# Fitting a nanobody to a RyR domain-containing protein

A protein surface that mixes oily side chains with charged ones poses a chemical problem: a binder has to cover the nonpolar parts without leaving buried charges short of partners. The largely helical site studied here, on a RyR domain-containing protein from Lysinibacillus, was a surface of that kind. All structures and outcomes were computed, and no affinity was measured.

Target sequence: MNIELIAKICNNVTYEYCRSQCDFSEIIWDLVPDWQKETVINLVNFTLKNERTPEEMHEYWMAQMLEGGWVYGHIKDADLKTHPCIKQYEELQEYQRTKYKLIKAVVNSLF

Starting nanobody sequence: QVQLQESGGGLVQAGGSLRLSCAASRSISSFSSMNWYRQPPGMQRELVATISRSGNIYYADSVKGRFTISRDRARNTVYLQMNSLKPEDTGVYYCNALDLDLSDPSFYRYWGQGTQVTVSS

The two are predicted to dock like this:
């Protein structure tokens, strides 16, 4: 099982979960831009290398986004580089925190 | 090992200003980000501001427009300029360095000892 396949599974699981929570901003893996695929792959690798908490996973993801010039915005917008989850872990909505738990479960189950 | 030392805290009246400094024992350019956190009395520590290695900046909504994070790479020091202070800004302010290696995802987090900021009415 390679890392890209695990990242695809993680992306598509969180895609379906977000839709169940009326968040339609996520995209299925085959349509995801390469830069976003890399972000997911990096997060999967981060999770595989050491035991990680969901808070640590969020901080890792947020560090990647900030390095890329992303800032907080109410709407995810790749042209403006705004993302609603660029805030501290404790201020995320519960379903947004749950995405990290799902990723962790997938990664731990497949390795 | 990395040591972070905060300074510049104190007692100030509402509307006043303080400048916090965080001196690092290692080059601040080697970290993924330098961060300021604060812990209000009886509450959990919260992120206030971040400056990434590339210079991209984040501020919490509660401080945006009033606080400015900056750095001096030559002195290995990160600053938090705090203007228009409110009693709600009272708390212990911590410097934090985050070291992520994206090519080999390691995760290291370093904390300073904290500096007290008290804003009176």
């Amino acid at each position: 099982m390679n890392i890209e396949l695990i990242a695809k599974i993680c992306n598509n699981v969180t895609y379906e979960y977000c839709r169940s929570q009326c968040d339609f901003s996520e995209i299925i893996w085959d349509l995801v831009p390469d830069w976003q695929k890399e972000t997911v792959i990096n997060l999967v690798n981060f999770t595989l290398k050491n035991e990680r908490t969901p808070e640590e996973m969020h901080e890792y993801w947020m560090a990647q986004m900030l390095e890329g010039g992303w800032v907080y915005g109410h709407i995810k917008d790749a042209d403006l580089k705004t993302h609603p989850c660029i805030k501290q872990y404790e201020e995320l909505q519960e379903y947004q925190r749950t995405k990290y738990k799902l990723i962790k479960a997938v990664v731990n189950s497949l390795f | 090992q990395v040591q972070l030392q905060e300074s510049g805290g104190g007692l100030v009246q509402a509307g006043g200003s303080l400048r916090l400094s965080c001196a690092a024992s290692r080059s601040i350019s080697s970290f993924s980000s330098m961060n300021w956190y604060r812990q209000p009395p009886g509450m959990q520590r919260e992120l206030v501001a971040t400056i990434s290695r590339s210079g991209n900046i984040y501020y919490a909504d509660s401080v945006k427009g009033r606080f400015t994070i900056s750095r001096d790479r030559a002195r290995n020091t990160v600053y938090l300029q705090m203007n228009s202070l409110k009693p709600e800004d009272t708390g212990v302010y911590y410097c934090n360095a985050l070291d992520l290696d994206l090519s080999d995802p390691s995760f290291y987090r370093y904390w300073g000892q904290g500096t007290q900021v008290t804003v009176s009415s």

Residues are numbered sequentially along each chain, not by an antibody scheme. Each trial altered the nanobody and was compared with the incumbent, the best design up to that point. The first incumbent was the starting design, which could not be placed on the target with confidence.

## Trial 1

Substituting S to D at position 52 in CDR2 and L to P at position 100 in CDR3 weakened predicted binding. The pair added a charge and a backbone constraint, but neither design had a reliable pose from which to explain the loss.

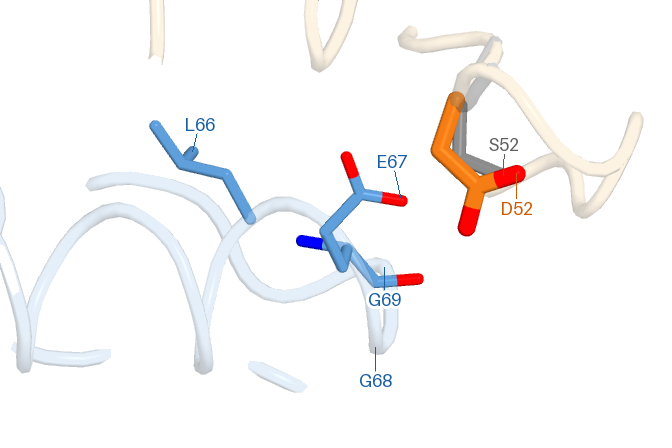
S to D at position 52 near target L66, E67 and G68, with the old binder laid onto the new pose; close-ups show old side chains gray, new ones orange and target residues blue. Dashes in these pictures mark polar contacts in a single prediction; the discussion ignores those that don't recur across predictions.

## Trial 2

Predicted binding was weaker with S to T at position 54 and Y to K at position 58. CDR2 gained a methyl branch and traded a ring for a positive charge, while its placement remained uncertain.

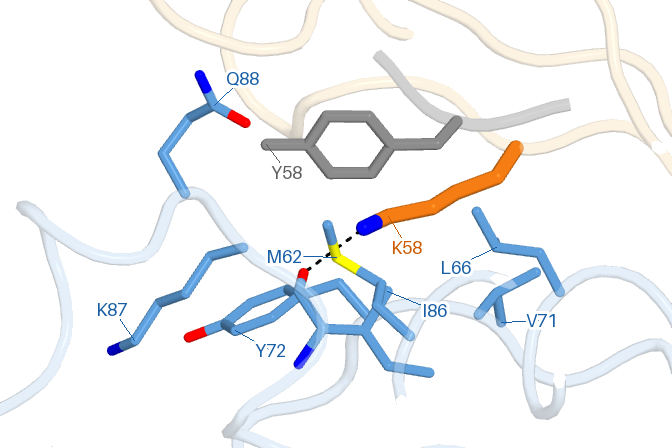
Y to K at position 58, with target M62, L66, K87 and Q88.

## Trial 3

Y to T at position 58, paired with L to Y at position 100, gave weaker predicted binding. An aromatic ring left CDR2 and another entered CDR3, with no dependable contacts to interpret.

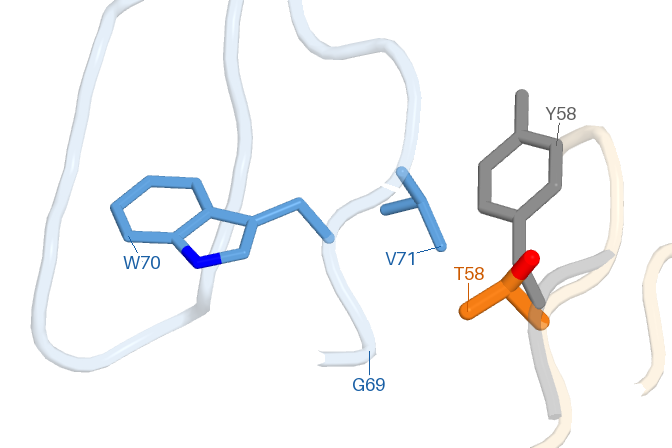
Y to T at position 58 near target G69, W70 and V71, with the old binder laid onto the new pose.

## Trial 4

With N to K at position 56 and L to I at position 100, predicted binding weakened. The extra CDR2 charge and the shifted CDR3 branch left the binding mode unresolved.

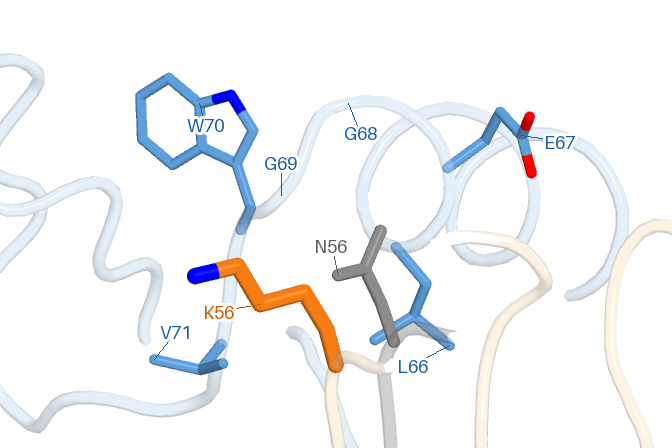
N to K at position 56, with the target stretch from L66 to V71.

## Trial 5

The substitutions S to G at position 54 and S to A at position 106 made predicted binding weaker. CDR2 and CDR3 each lost a hydroxyl, but whether either had touched the target could not be established.

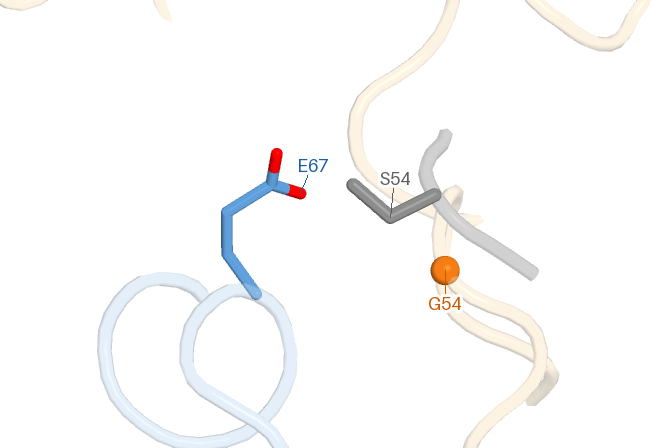
S to G at position 54, beside target E67.

## Trial 6

L to I at position 102 and P to M at position 105 together weakened predicted binding. Removing proline probably loosened CDR3, although no trustworthy pose was available to link this to the result.

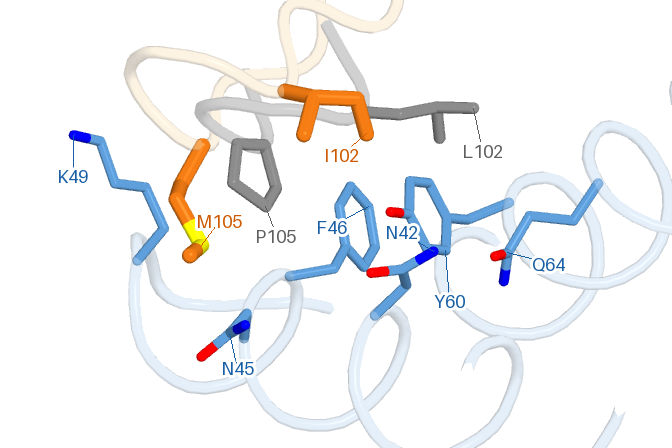
L to I at position 102 and P to M at position 105, with target F46, K49, Y60 and Q64.

## Trial 7

Combining S to I at position 32 with Y to D at position 58 led to weaker predicted binding. CDR1 became more hydrophobic and CDR2 more acidic, and the docking stayed ambiguous.

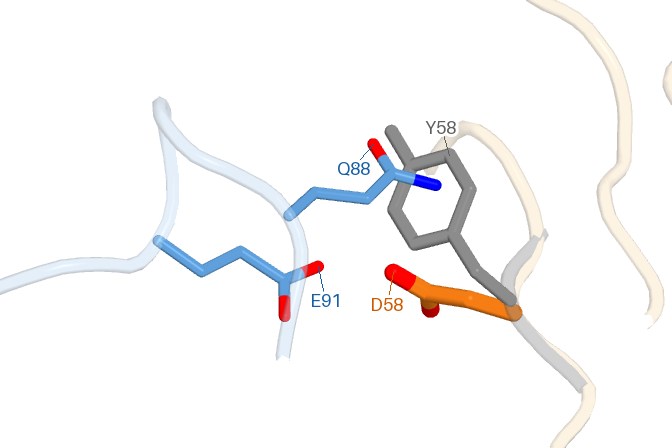
Y to D at position 58 near target Q88 and E91, with the old binder laid onto the new pose.

## Trial 8

For R to H at position 53 with Y to N at position 58, predicted binding was weaker. CDR2 gave up a dependable positive charge and a large ring, but no contacts could be assigned.

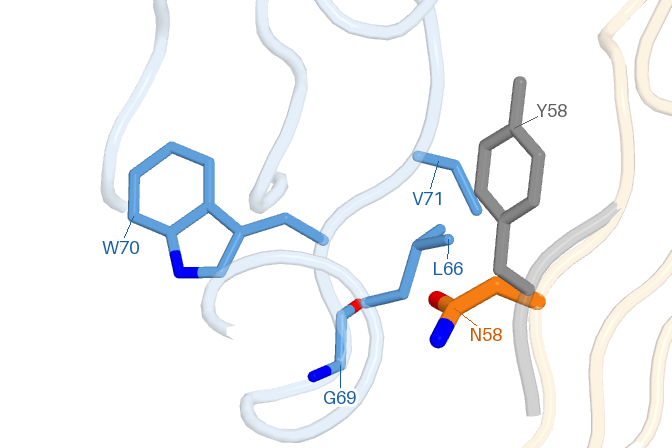
Y to N at position 58 near target L66, G69, W70 and V71, with the old binder laid onto the new pose.

## Trial 9

S to G at position 54 and L to R at position 100 yielded weaker predicted binding. Replacing a hydroxyl with flexibility and a leucine with charge produced no credible pose. The starting design remained the incumbent.

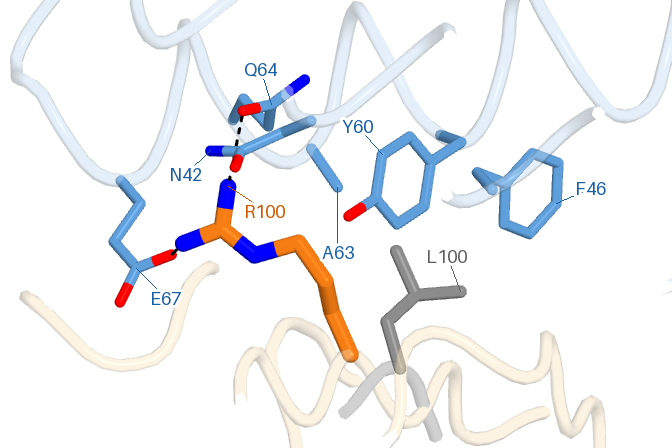
L to R at position 100, with target Y60, A63, Q64 and E67.

## Trial 10

The single substitution F to M at position 107 in CDR3 made predicted binding much stronger, and this design became the incumbent. A defined pose emerged, with CDR2 against target L66 and E67, and CDR3 against target F46, K49, R52 and E59.

M107 itself made no consistent contact with the target, so direct packing did not explain the gain. Replacing a rigid ring with a flexible chain may have let CDR3 settle into a suitable shape.

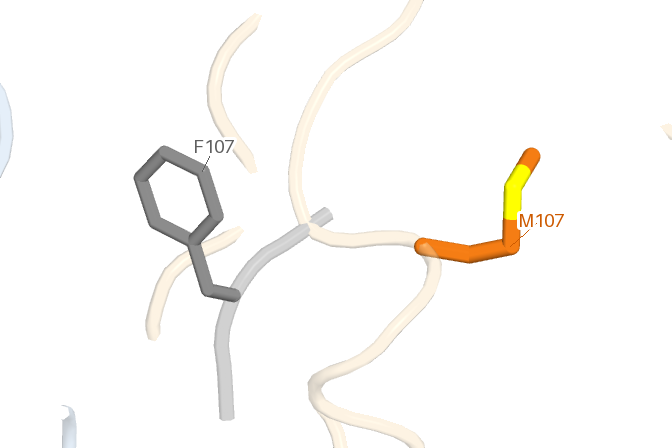
F to M at position 107, with the old binder laid onto the new pose and no target residue near enough to draw.

## Trial 11

Two CDR3 substitutions, L to Y at position 98 and P to S at position 105, left predicted binding much weaker. In the incumbent, L98 had rested against target E59, while P105 lay against target K49 and formed a backbone hydrogen bond to target R52. The variant lost the defined pose altogether. Crowding by tyrosine or a slacker loop without proline could each have been responsible.

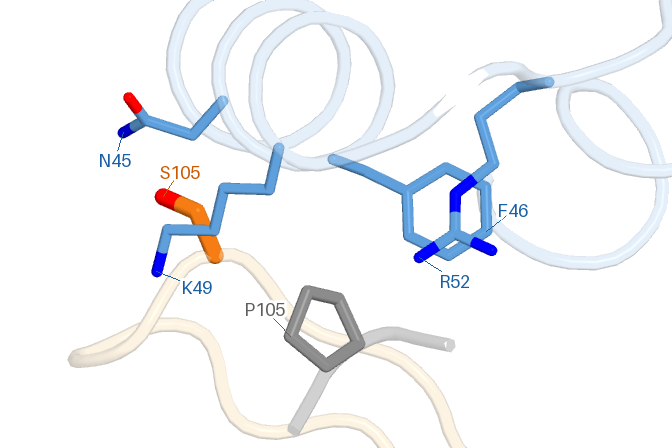
P to S at position 105 near target N45, F46, K49 and R52, with the variant laid onto the earlier design's pose.

## Trial 12

Predicted binding became much weaker after T to L at position 50 and S to H at position 54. Binder T50 had contacted target L66, and binder S54 had hydrogen-bonded to target E67 through both backbone and side chain. With the larger residues, no reliable pose remained. CDR2 may have needed small side chains to approach closely, though the two effects were not separated.

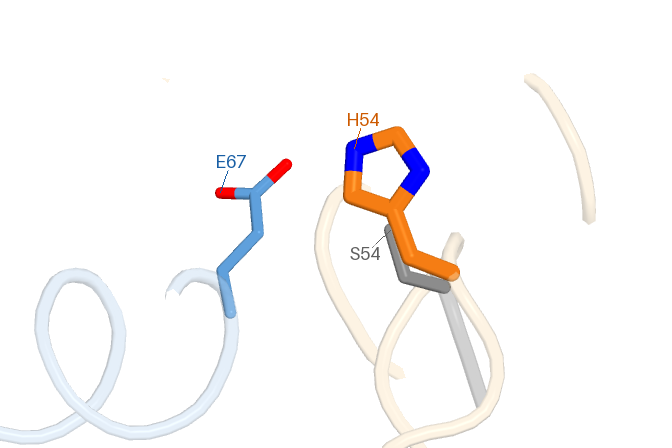
S to H at position 54, beside target E67.

## Trial 13

S to T at position 32 and D to E at position 104 strengthened predicted binding, and both were carried forward. In CDR1, S32 had only grazed target E67, and T32 grazed target A63 as well. In CDR3, D104 had lacked a persistent contact, whereas E104 brushed target K49.

Larger changes occurred elsewhere. Binder R53 gained a salt bridge to target E67, binder N56 met target G69, and binder L102 packed against target Y60. Binder Y37 and L98 lost their contacts with target E59, and binder Y108 left target F46. The benefit plausibly came from this reseating and could not be assigned to either substitution alone.

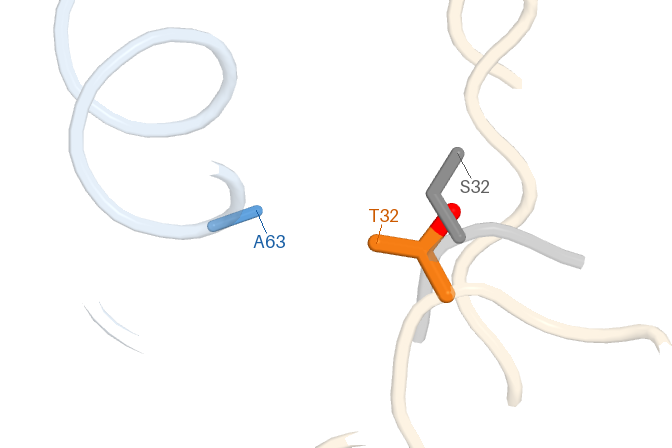
S to T at position 32, beside target A63.

## Trial 14

With S to E at position 106 and R to K at position 109, predicted binding was stronger, and the pair entered the incumbent. Binder S106 had made only glancing contact with target F46, R52 and Y60. The longer, negatively charged E106 formed a salt bridge with target R52, and binder K109 kept the bridge to target E59 that arginine had made. The new charge pair was the likelier source of the gain, although it was not tested alone.

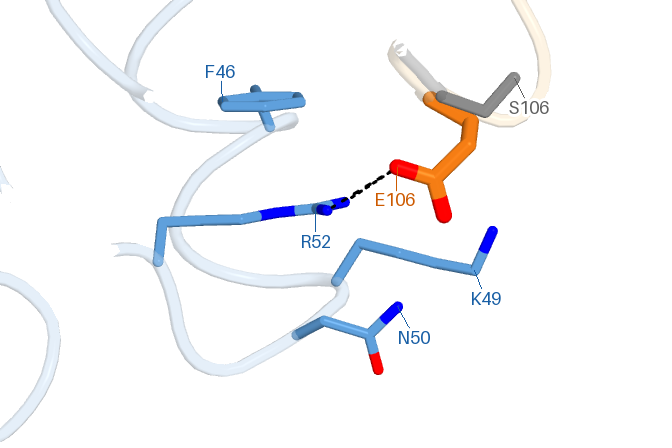
S to E at position 106, with target F46, K49, N50 and R52.

## Trial 15

Substituting S to T at position 52 and M to L at position 107 gave weaker predicted binding. Binder T52 kept serine's contact with target L66 and added packing and a hydrogen bond to target E67. By this stage, however, the incumbent's M107 lay against target F46, E56, E59 and Y60, and leucine held none of those contacts steadily.

Binder L100 also lost target A63, and binder L102 lost target Y60 and Q64. Binder L98 regained target E59 and binder Y108 met target F46 and R52, apparently without compensating. The shorter, branched leucine may have seated CDR3 less well.

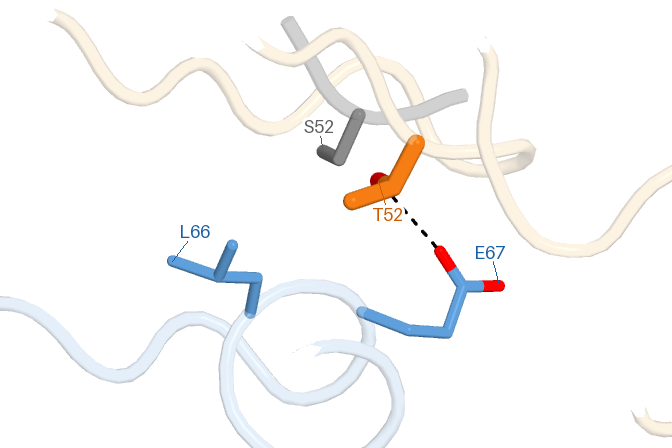
S to T at position 52, with target L66 and E67.

## Trial 16

S to A at position 33 with S to R at position 54 made predicted binding much weaker. Binder position 33 in CDR1 had no regular target contact before or after. Binder R54 only skimmed target E67, losing serine's hydrogen bonds despite bringing a complementary charge. Binder Y58 also lost target L66, and binder P105 lost its backbone bond to target R52. As in trial 12, a bulky residue at position 54 was a plausible cause, but not an isolated one.

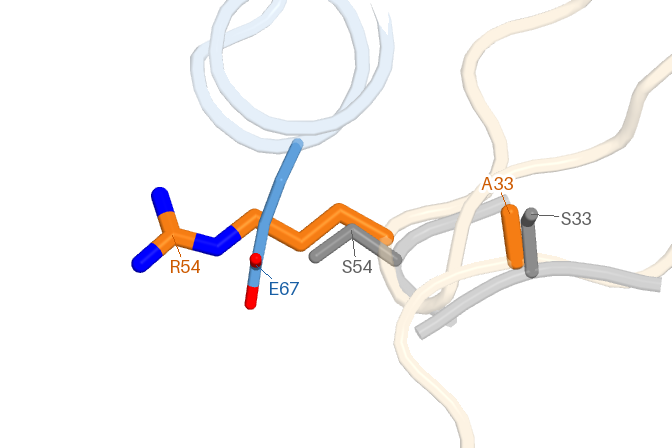
S to R at position 54 and S to A at position 33, with target E67.

## Trial 17

Predicted binding was weaker for Y to K at position 58 combined with P to V at position 105. Binder V105 preserved proline's packing against target N45, F46 and K49 and its backbone bond to target R52. Binder Y58 had covered target M62, L66 and K87 and hydrogen-bonded to the backbone of target Q88, whereas lysine contacted only target Y72.

Binder T32 gained firmer contact with target A63 and E67, but binder L47 lost its bond to target Q88, and binder T50 and N56 lost contacts with target L66. The pattern suggested that losing the ring unsettled this side of the interface.

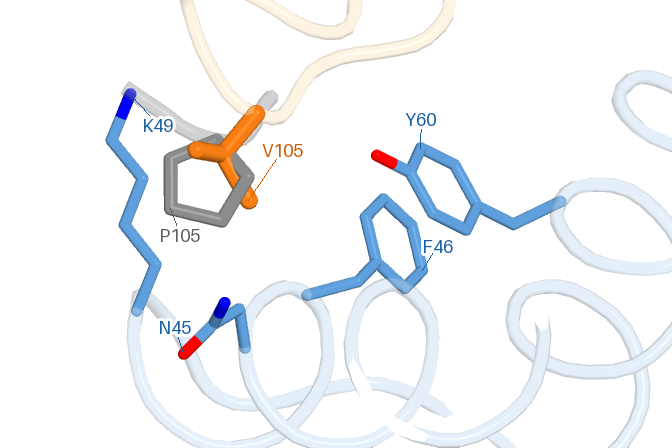
P to V at position 105, with target N45, F46, K49 and Y60.

## Trial 18

On its own, M to Y at position 107 made predicted binding much weaker. Tyrosine still packed against target F46, E56 and Y60 and exchanged packing on target E59 for a hydrogen bond, but binder P105 lost its backbone bond to target R52. Together with the starting phenylalanine, this suggested that a rigid ring here interfered with the fit of CDR3.

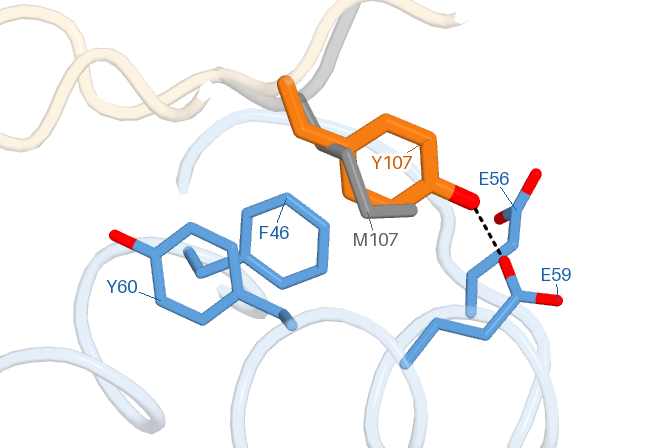
M to Y at position 107, with target F46, E56, E59 and Y60.

## Trial 19

Y to W at position 58 left predicted binding essentially unchanged, and the incumbent was kept. Tryptophan retained the packing against target M62, L66 and K87, added target Q88, and hydrogen-bonded to the backbone of target I86 instead of Q88. Either ring seemed able to cover this patch while supplying a hydrogen-bond donor.

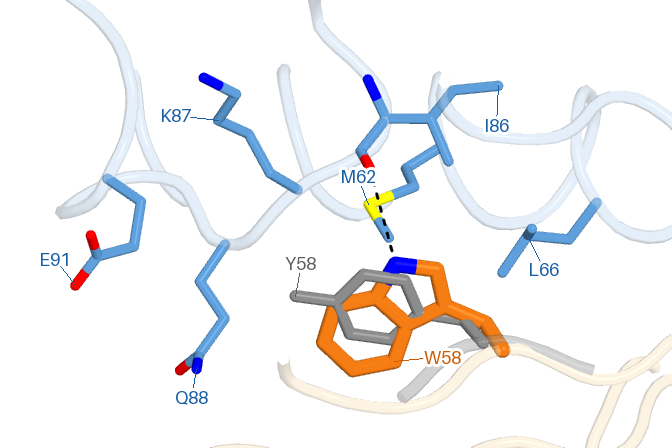
Y to W at position 58, with target M62, L66, I86, K87 and Q88.

## The final design and what the predictions favored

The best design came from trial 14, with a confidently modelled interface and much stronger predicted binding than the start. It carried S to T at position 32, D to E at position 104, S to E at position 106, F to M at position 107 and R to K at position 109.

Final nanobody sequence: QVQLQESGGGLVQAGGSLRLSCAASRSISSFTSMNWYRQPPGMQRELVATISRSGNIYYADSVKGRFTISRDRARNTVYLQMNSLKPEDTGVYYCNALDLDLSEPEMYKYWGQGTQVTVSS

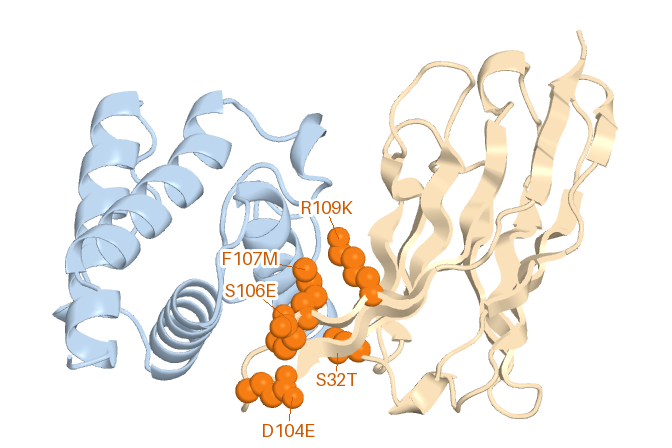
The final complex, with the target pale blue, the binder pale orange and side chains that differ from the start as orange spheres.

In CDR3, the predictions favored flexible, unbranched methionine at position 107, the most clearly isolated preference, lying against target F46, E56, E59 and Y60. Binder L100 and L102 supplied nonpolar cover around target Y60 and Q64, and binder P105 combined packing near target F46 with a backbone bond to target R52. Opposite charges flanked this packing, with binder E106 meeting target R52 and binder K109 meeting target E59.

In CDR2, the favored arrangement placed small residues, binder T50 and S52, against target L66. Binder R53, S54 and N56 offered a positive charge and hydrogen bonds around target E67. An aromatic donor at position 58, tyrosine or tryptophan, covered target M62, L66 and K87, while the framework residue L47 engaged target Q88.

The predictions argued against phenylalanine or tyrosine at binder position 107. Less certainly, because these came in pairs, they also disfavored leucine there, bulky residues at position 54 and lysine at position 58. An added hydrogen bond or complementary charge did not pay off when the surrounding contacts were lost.